How does an antibody grip a surface where aromatic and aliphatic side chains lie among lysines, acids and exposed backbone? It has to cover the greasy parts while compensating the polar groups for the water they lose. That is the problem posed by this site on frataxin, an intracellular iron chaperone from Bacillus subtilis.

The target sequence is: MDVFSEYLAGIADPFHRERTEEVLTWIKNKYPNLHTEIKWNQPMFTDHGTFIIGFSVSKKHLAVAPEKVTIAHVEDDIVKAGYDYTEQLIRIPWNGPVDYTLLEKMIEFNILDKADCSTFWRK

The starting antibody Fv is: VH: EVQLVQSGAEVKKPGESLKISCKGSGYTFTDSGIGWVRQMPGKGLEWMGLIDTGDSYTEYSPSFQGQVTISADKSITTAYLQWSSLKASDTAMYYCARITDPFTYRFDSWGQGTLVTVSS VL: DIVMTQTPLSSPVTLGQPASISCRSSQSFRHKDSDALISWLQQRPGQPPRLLIYEASDRASGVPDRFSGSGAGTDFTLKISRVEAEDVGVYYCMQTTRYPFTFGGGTKVEIK

This is the structural model for those sequences.
Amino acid sequence: MDVFSEYLAGIADPFHRERTEEVLTWIKNKYPNLHTEIKWNQPMFTDHGTFIIGFSVSKKHLAVAPEKVTIAHVEDDIVKAGYDYTEQLIRIPWNGPVDYTLLEKMIEFNILDKADCSTFWRK
Amino acid sequence: EVQLVQSGAEVKKPGESLKISCKGSGYTFTDSGIGWVRQMPGKGLEWMGLIDTGDSYTEYSPSFQGQVTISADKSITTAYLQWSSLKASDTAMYYCARITDPFTYRFDSWGQGTLVTVSS
Amino acid sequence: DIVMTQTPLSSPVTLGQPASISCRSSQSFRHKDSDALISWLQQRPGQPPRLLIYEASDRASGVPDRFSGSGAGTDFTLKISRVEAEDVGVYYCMQTTRYPFTFGGGTKVEIK
């Protein structure tokens, strides 16, 4: 967690901090080949220099950013989880469960779909 | 104490080139974006574009694509807005702003503005 | 482009009274009718813009709690619970959901 430690310390609400740490740690342990970094003050995971998944904390939710193509791909799963979402973000309420199966689907889709991607973001 | 300090006011003639600057301090310059916003006299705000100062990725509003160049020099923590040929209609106040969070785009710190006057 | 329409254009307010500013986006295409990437900016006379609210309802650091944001779908509101003299200025909504980012036309708050 070294790269995320300062970011996590900056989350004022202890329940939000603990939840965020839990999610980031779970991803790091499950996908140890992903690289961890902070970009624009937000935590994210990359693979061979391309973006896989990132996170943003707000007052009401943990936002998950998997890129627009991936949200479209898993839209039915987002609806089944009961999460609010936009074209680019999925919103996991602090007072509800994290759907780790959904996270797995998004991360694994991006690893495969972006295997030949040479840019940080999808074009 | 995040600060964005912009270069001073400019008085120019149509057809001249111009490069204005926005120097960031009090944070890690390469860990954010810088956005540029135009405010024409007596008018509202217009987003012109942004740069990721870490990798030089740029995104332009269609209204400004091809009209300006956004760039950065990370060695001196400075972003730039540049015209190759100014028009009288470029007369405006230009603001830079630091953008954090590449997913929600928080314009959380603003420069003081650079007034550009283009008159024949 | 997403058009942001602000009302009113001008809001003269007696000191200590509330003010309410509306912002409507031209698009809502979400299944859950959520367009949460709305920011509110304050521009005091002769000053640069200042971030007040992001993600429709979250106050930026150092912003007094008399400022609150709300809304969903296409309709968003900034409220000032008790207007103070320092609140005079122009208020803009801004969407950052889709490029290009776009601003509302502004609402001038002034003391009458």

All structures and binding outcomes here are computed estimates, and none has been measured. Binder residues carry HC for the heavy chain or LC for the light chain, and residues without a prefix are the target's. Numbering runs sequentially along each chain, following no antibody scheme.

HC F103 nestles among target residues M44, F51, G54, F55, A65, L89 and W121, while LC R30 lies along Y85, T86 and E87. Will the target be bound less tightly after changing F to M at HC position 103 and R to Y at LC position 30?

Yes, far less tightly, by prediction, so we keep the starting design. The methionine reaches Q42 but gives up M44, F51 and W121. The tyrosine rests against D84 through T86 and hydrogen-bonds to R91. A flexible chain probably fills the hydrophobic pocket less well than a ring, although either mutation could be responsible.

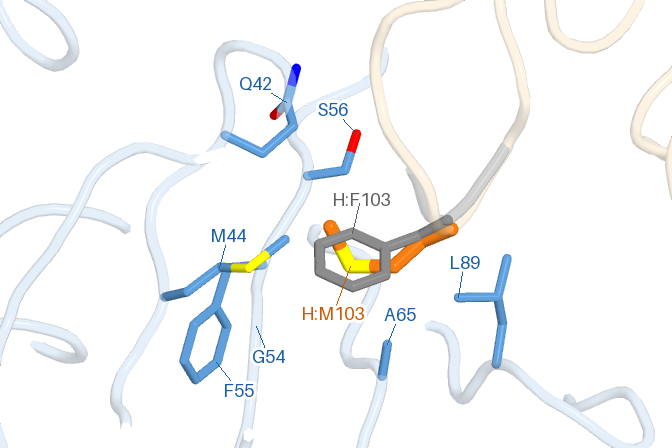
F to M at HC position 103 near target Q42, M44, F55 and L89, with the old side chain gray, the new one orange and target residues blue. These views use one predicted model apiece and draw its polar contacts as dashes; a bond that most other predictions lack is treated as absent in the text.

HC D31 and HC D101 both pair backbone to backbone with target W40, and the latter also touches Q42 and hydrogen-bonds to S56. What is D to N at both HC positions 31 and 101 likely to do to binding?

It is predicted to enhance it, and this variant becomes the best design so far. HC N31 now bonds to the W40 backbone through its side chain, and HC N101 keeps the aspartate's contacts, though HC R106 lets go of S56 and V57. Neutral amides may be cheaper to bury here than carboxylates, but we cannot divide the credit.

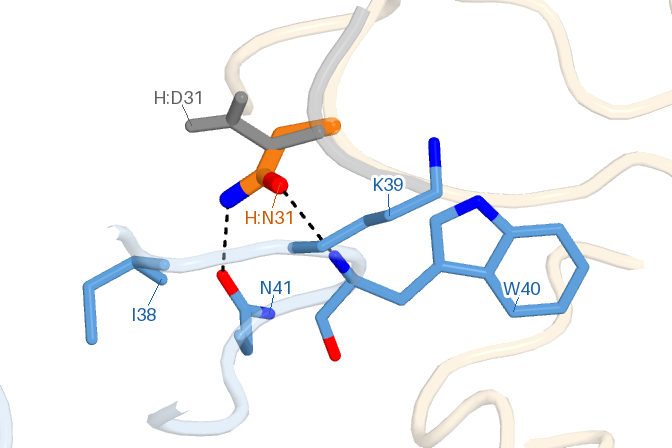
D to N at HC position 31, beside target I38, K39, W40 and N41.

The backbone of HC S32 bonds to target W40, while LC S34 touches D84 and offers its backbone to R91. Does a variant with S to A at HC position 32 and S to T at LC position 34 bind less well than the best design so far?

No, it is modelled to bind about as well, and both serines stay. The alanine only grazes W40, the threonine bonds to the Y85 backbone, and LC K32 finds a salt bridge with E75. Gains and losses may simply cancel.

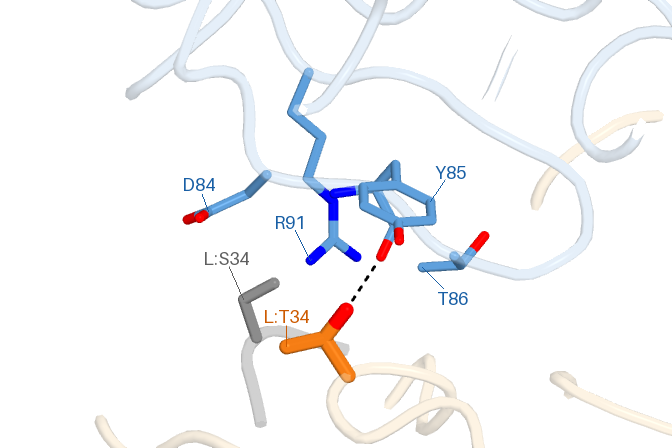
S to T at LC position 34, with target D84, Y85, T86 and R91.

HC G33 hardly reaches target W40, whereas HC D52 leans on it, hydrogen-bonds to it and forms a salt bridge with K39. Is it worth changing G to W at HC position 33 and D to M at HC position 52?

Probably not: binding is predicted to fall, and neither mutation is kept. The new tryptophan meets W40, but the methionine abandons K39 and W40 for W121. HC S32, HC I99 and HC N101 also lose interactions with W40, suggesting that the added bulk, the missing carboxylate or both unsettle its fit.

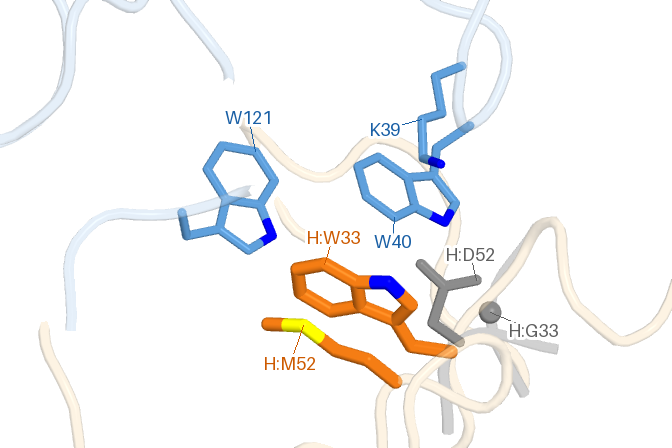
G to W at HC position 33 and D to M at HC position 52, with target K39, W40 and W121.

HC N31 bonds to the target's W40 backbone, and LC R30 still lies along Y85 through E87. How would you categorise N to D at HC position 31 with R to G at LC position 30: affinity-enhancing, affinity-reducing or affinity-neutral?

The prediction is affinity-reducing, so the pair is dropped. The aspartate still bonds to W40 and touches K39, while the glycine merely brushes D84 and Y85. HC D52 loses its hydrogen bond to W40, and LC R98 its salt bridge with E87. The cost could lie in the restored charge or the deleted side chain.

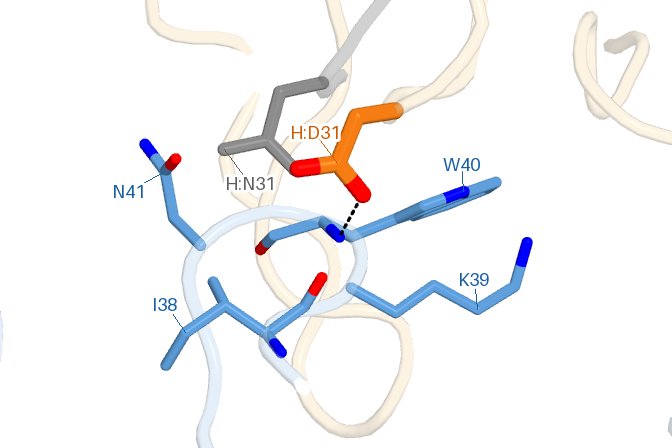
N to D at HC position 31, beside target I38, K39, W40 and N41.

LC D58 rests against target K59 and bonds to its backbone. Will the target be held less tightly after D to N at LC position 58, together with R to G at LC position 30, which again removes the side chain lying along Y85 through E87?

No, about equally tightly in the model, and neither is adopted. The asparagine keeps the backbone bond and adds one to S58, while the glycine makes little contact. Since the arginine seems dispensable here, suspicion for the previous loss shifts toward HC D31.

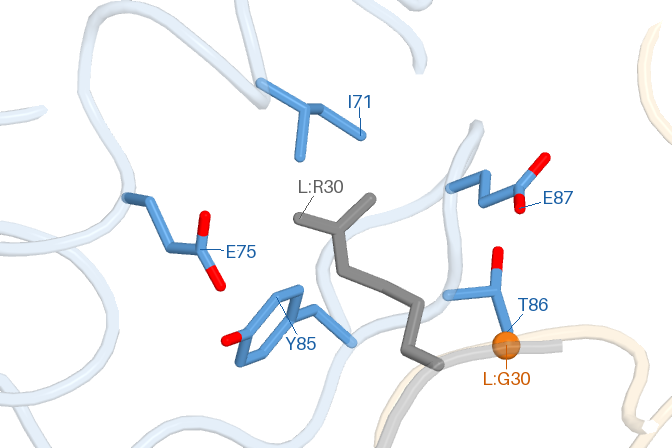
R to G at LC position 30, with target E75, Y85, T86 and E87.

LC R30 therefore remains against target Y85, T86 and E87. What is R to S at LC position 30, on its own, likely to do?

It is expected to enhance binding, and the serine joins the best design so far. It hydrogen-bonds to D84 and R91, while neighboring LC H31 settles against Y85 and makes backbone bonds to D84 and Y85. A small hydroxyl group plausibly lets the loop approach closely, supplies bonds that glycine cannot, and avoids a positive charge near R91.

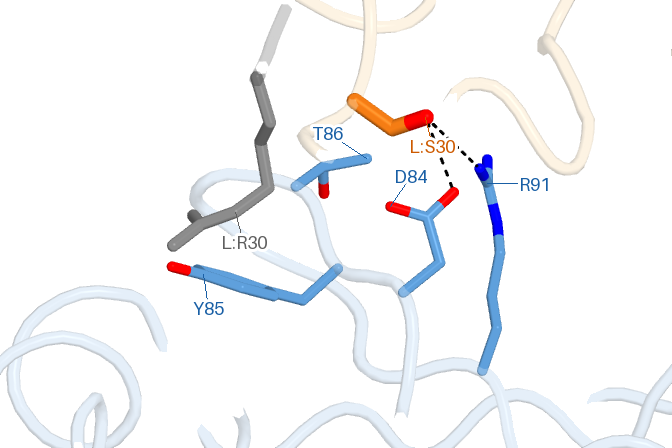
R to S at LC position 30, with the old binder laid onto the new pose beside target D84, Y85, T86 and R91.

HC N101 engages target W40, Q42 and S56, and the backbone of LC D33 bonds to D84. Does a variant with N to H at HC position 101 and D to R at LC position 33 bind less well?

Yes, far less well according to the prediction, and it is discarded. The histidine holds W40 and Q42 but loses S56. The arginine bonds to the backbone of D84, Y85 and L89, yet brings its charge close to R91. Repulsion may outweigh those new bonds, though the histidine could share the blame.

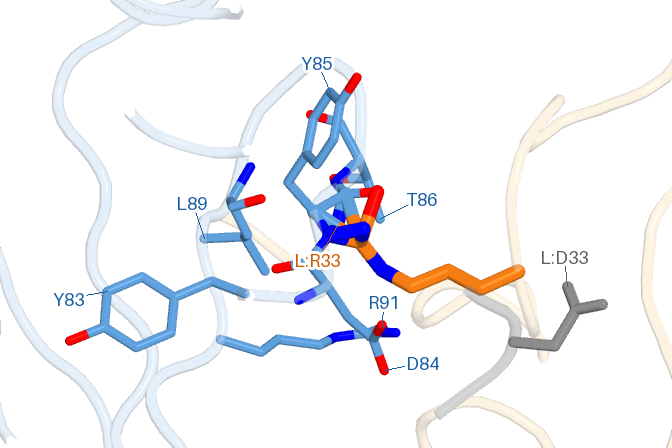
D to R at LC position 33, among target D84, Y85, L89 and R91.

LC H31 lies against target Y85 and uses its backbone to bond with D84 and Y85. Is H to I at LC position 31 worth making?

Probably not, since predicted binding falls, and the histidine stays. Isoleucine preserves the D84 bond and still touches Y85, but the backbone pairing with Y85 disappears, as does the bond from the LC S34 backbone to D84. A side chain branching so near the main chain may distort the loop.

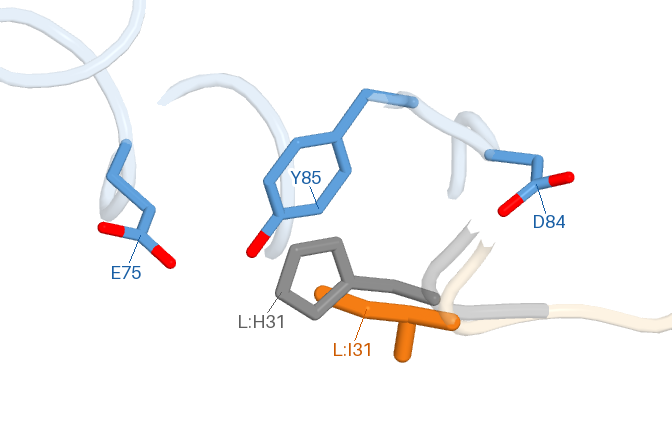
H to I at LC position 31, with target E75, D84 and Y85.

HC D52 holds target K39 and W40, and HC F103 fills the pocket lined by M44, F51, F55 and W121. Where would you place D to W at HC position 52 with F to V at HC position 103: enhancing, reducing or neutral?

It is computed to reduce affinity greatly, and we keep neither. The tryptophan touches W40 without the aspartate's salt bridge or hydrogen bond, and the valine reaches only A65 and L89. An underfilled pocket and a lost charge pair are both plausible causes.

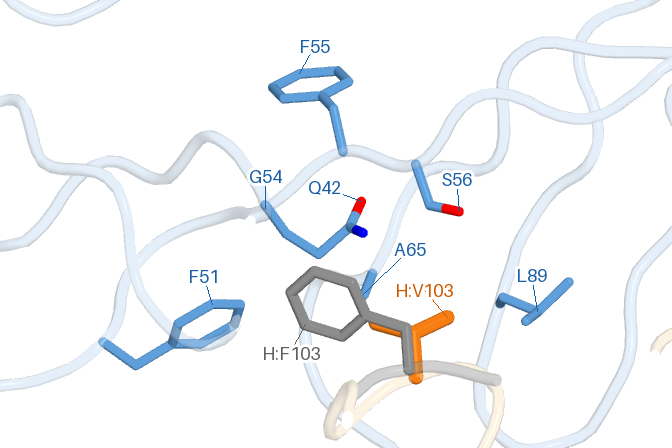
F to V at HC position 103, among target F51, G54, F55, A65 and L89.

LC T97 only skims target Q88, and LC Y99 has no lasting contact. Will the target be bound less tightly after T to N at LC position 97 and Y to R at LC position 99?

No, slightly more tightly by prediction, making this the best design so far. The asparagine still skims Q88, and the arginine finds no stable partner. Elsewhere LC D35 comes against R91, but the contacts do not really explain this small gain.

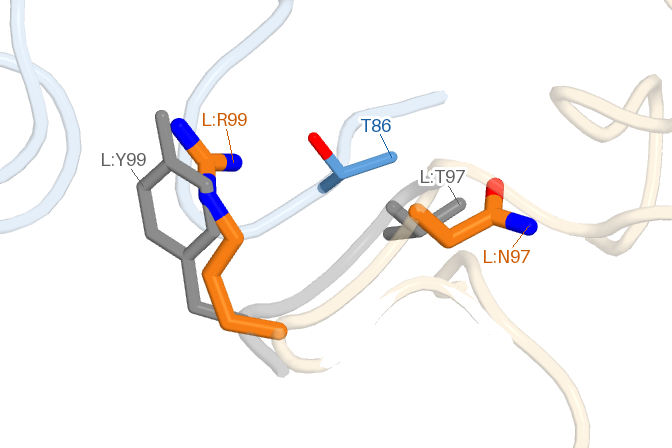
T to N at LC position 97 and Y to R at LC position 99, with target T86.

HC G54 makes no consistent contact with the target. What is G to D at HC position 54 likely to do to binding?

Likely nothing, the model says, so the glycine remains. The aspartate has no regular partner either, and presumably stays in water while a few contacts shuffle elsewhere.

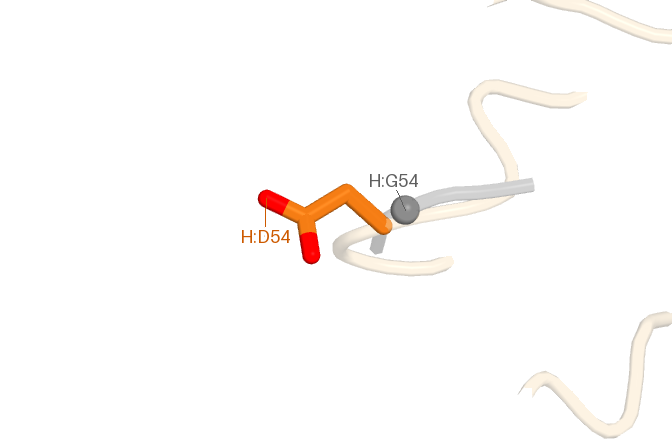
G to D at HC position 54, with no target residue close enough to draw.

LC D58 still touches target K59 and bonds to its backbone. Does the variant with D to T at LC position 58 bind less well than the best design so far?

No, it is predicted to bind about as well, and it is not carried forward. The threonine scarcely reaches K59, while HC D55 gains a salt bridge with K39. The lost bond is probably either minor or offset elsewhere.

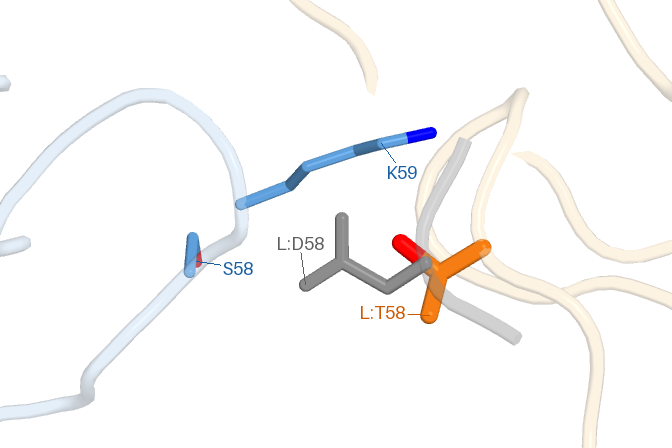
D to T at LC position 58, beside target S58 and K59.

With LC D58 left in place against target K59, is D to N at LC position 58 worth making by itself?

Not for binding, where no change is expected, and the aspartate stays. The asparagine touches K59 without the backbone bond. As aspartate, threonine and asparagine fare alike, a negative charge seems unnecessary here.

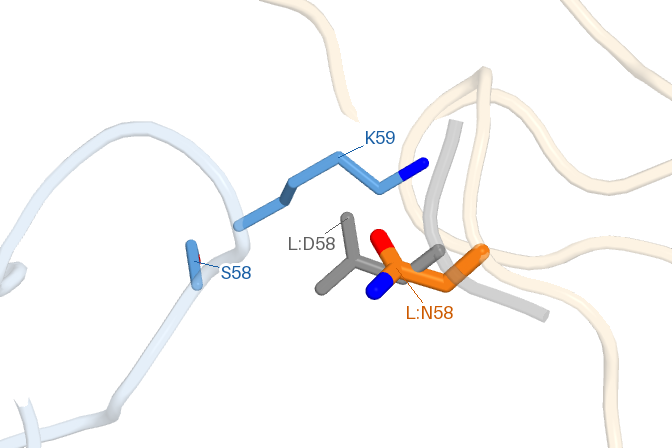
D to N at LC position 58, beside target S58 and K59.

The best design overall thus carries D to N at HC positions 31 and 101, R to S at LC position 30, T to N at LC position 97 and Y to R at LC position 99. It is predicted to bind far better than the start, with a confidently modelled interface.

Its sequence is: VH: EVQLVQSGAEVKKPGESLKISCKGSGYTFTNSGIGWVRQMPGKGLEWMGLIDTGDSYTEYSPSFQGQVTISADKSITTAYLQWSSLKASDTAMYYCARITNPFTYRFDSWGQGTLVTVSS VL: DIVMTQTPLSSPVTLGQPASISCRSSQSFSHKDSDALISWLQQRPGQPPRLLIYEASDRASGVPDRFSGSGAGTDFTLKISRVEAEDVGVYYCMQTNRRPFTFGGGTKVEIK

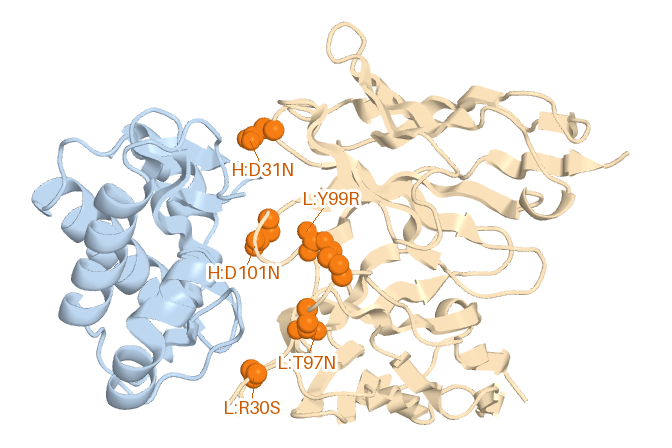
The whole final complex, with the target pale blue, the binder pale orange and side chains that differ from the start as orange spheres.

What, then, does this target want? The predictions favor a heavy chain that surrounds target W40, with nonpolar surface from HC I99, HC P102 and HC Y105 and hydrogen bonds from HC N31, HC S32 and HC N101. They prefer neutral amides at HC positions 31 and 101, taken as a pair. They also favor keeping the carboxylate of HC D52 beside K39 and the ring of HC F103 in its pocket, although each was replaced only alongside another mutation.

On the light chain, they favor a small hydrogen-bonding residue at LC position 30 and histidine over isoleucine at LC position 31, with that loop's backbone lying along target D84 and Y85 and LC D35 pairing with K60. LC N97 and LC R99 together add a little, while the mutations tried at HC position 54 and LC position 58 make no clear difference. The predictions argue against crowding W40, shrinking the side chain in the hydrophobic pocket, or pushing positive charge toward R91.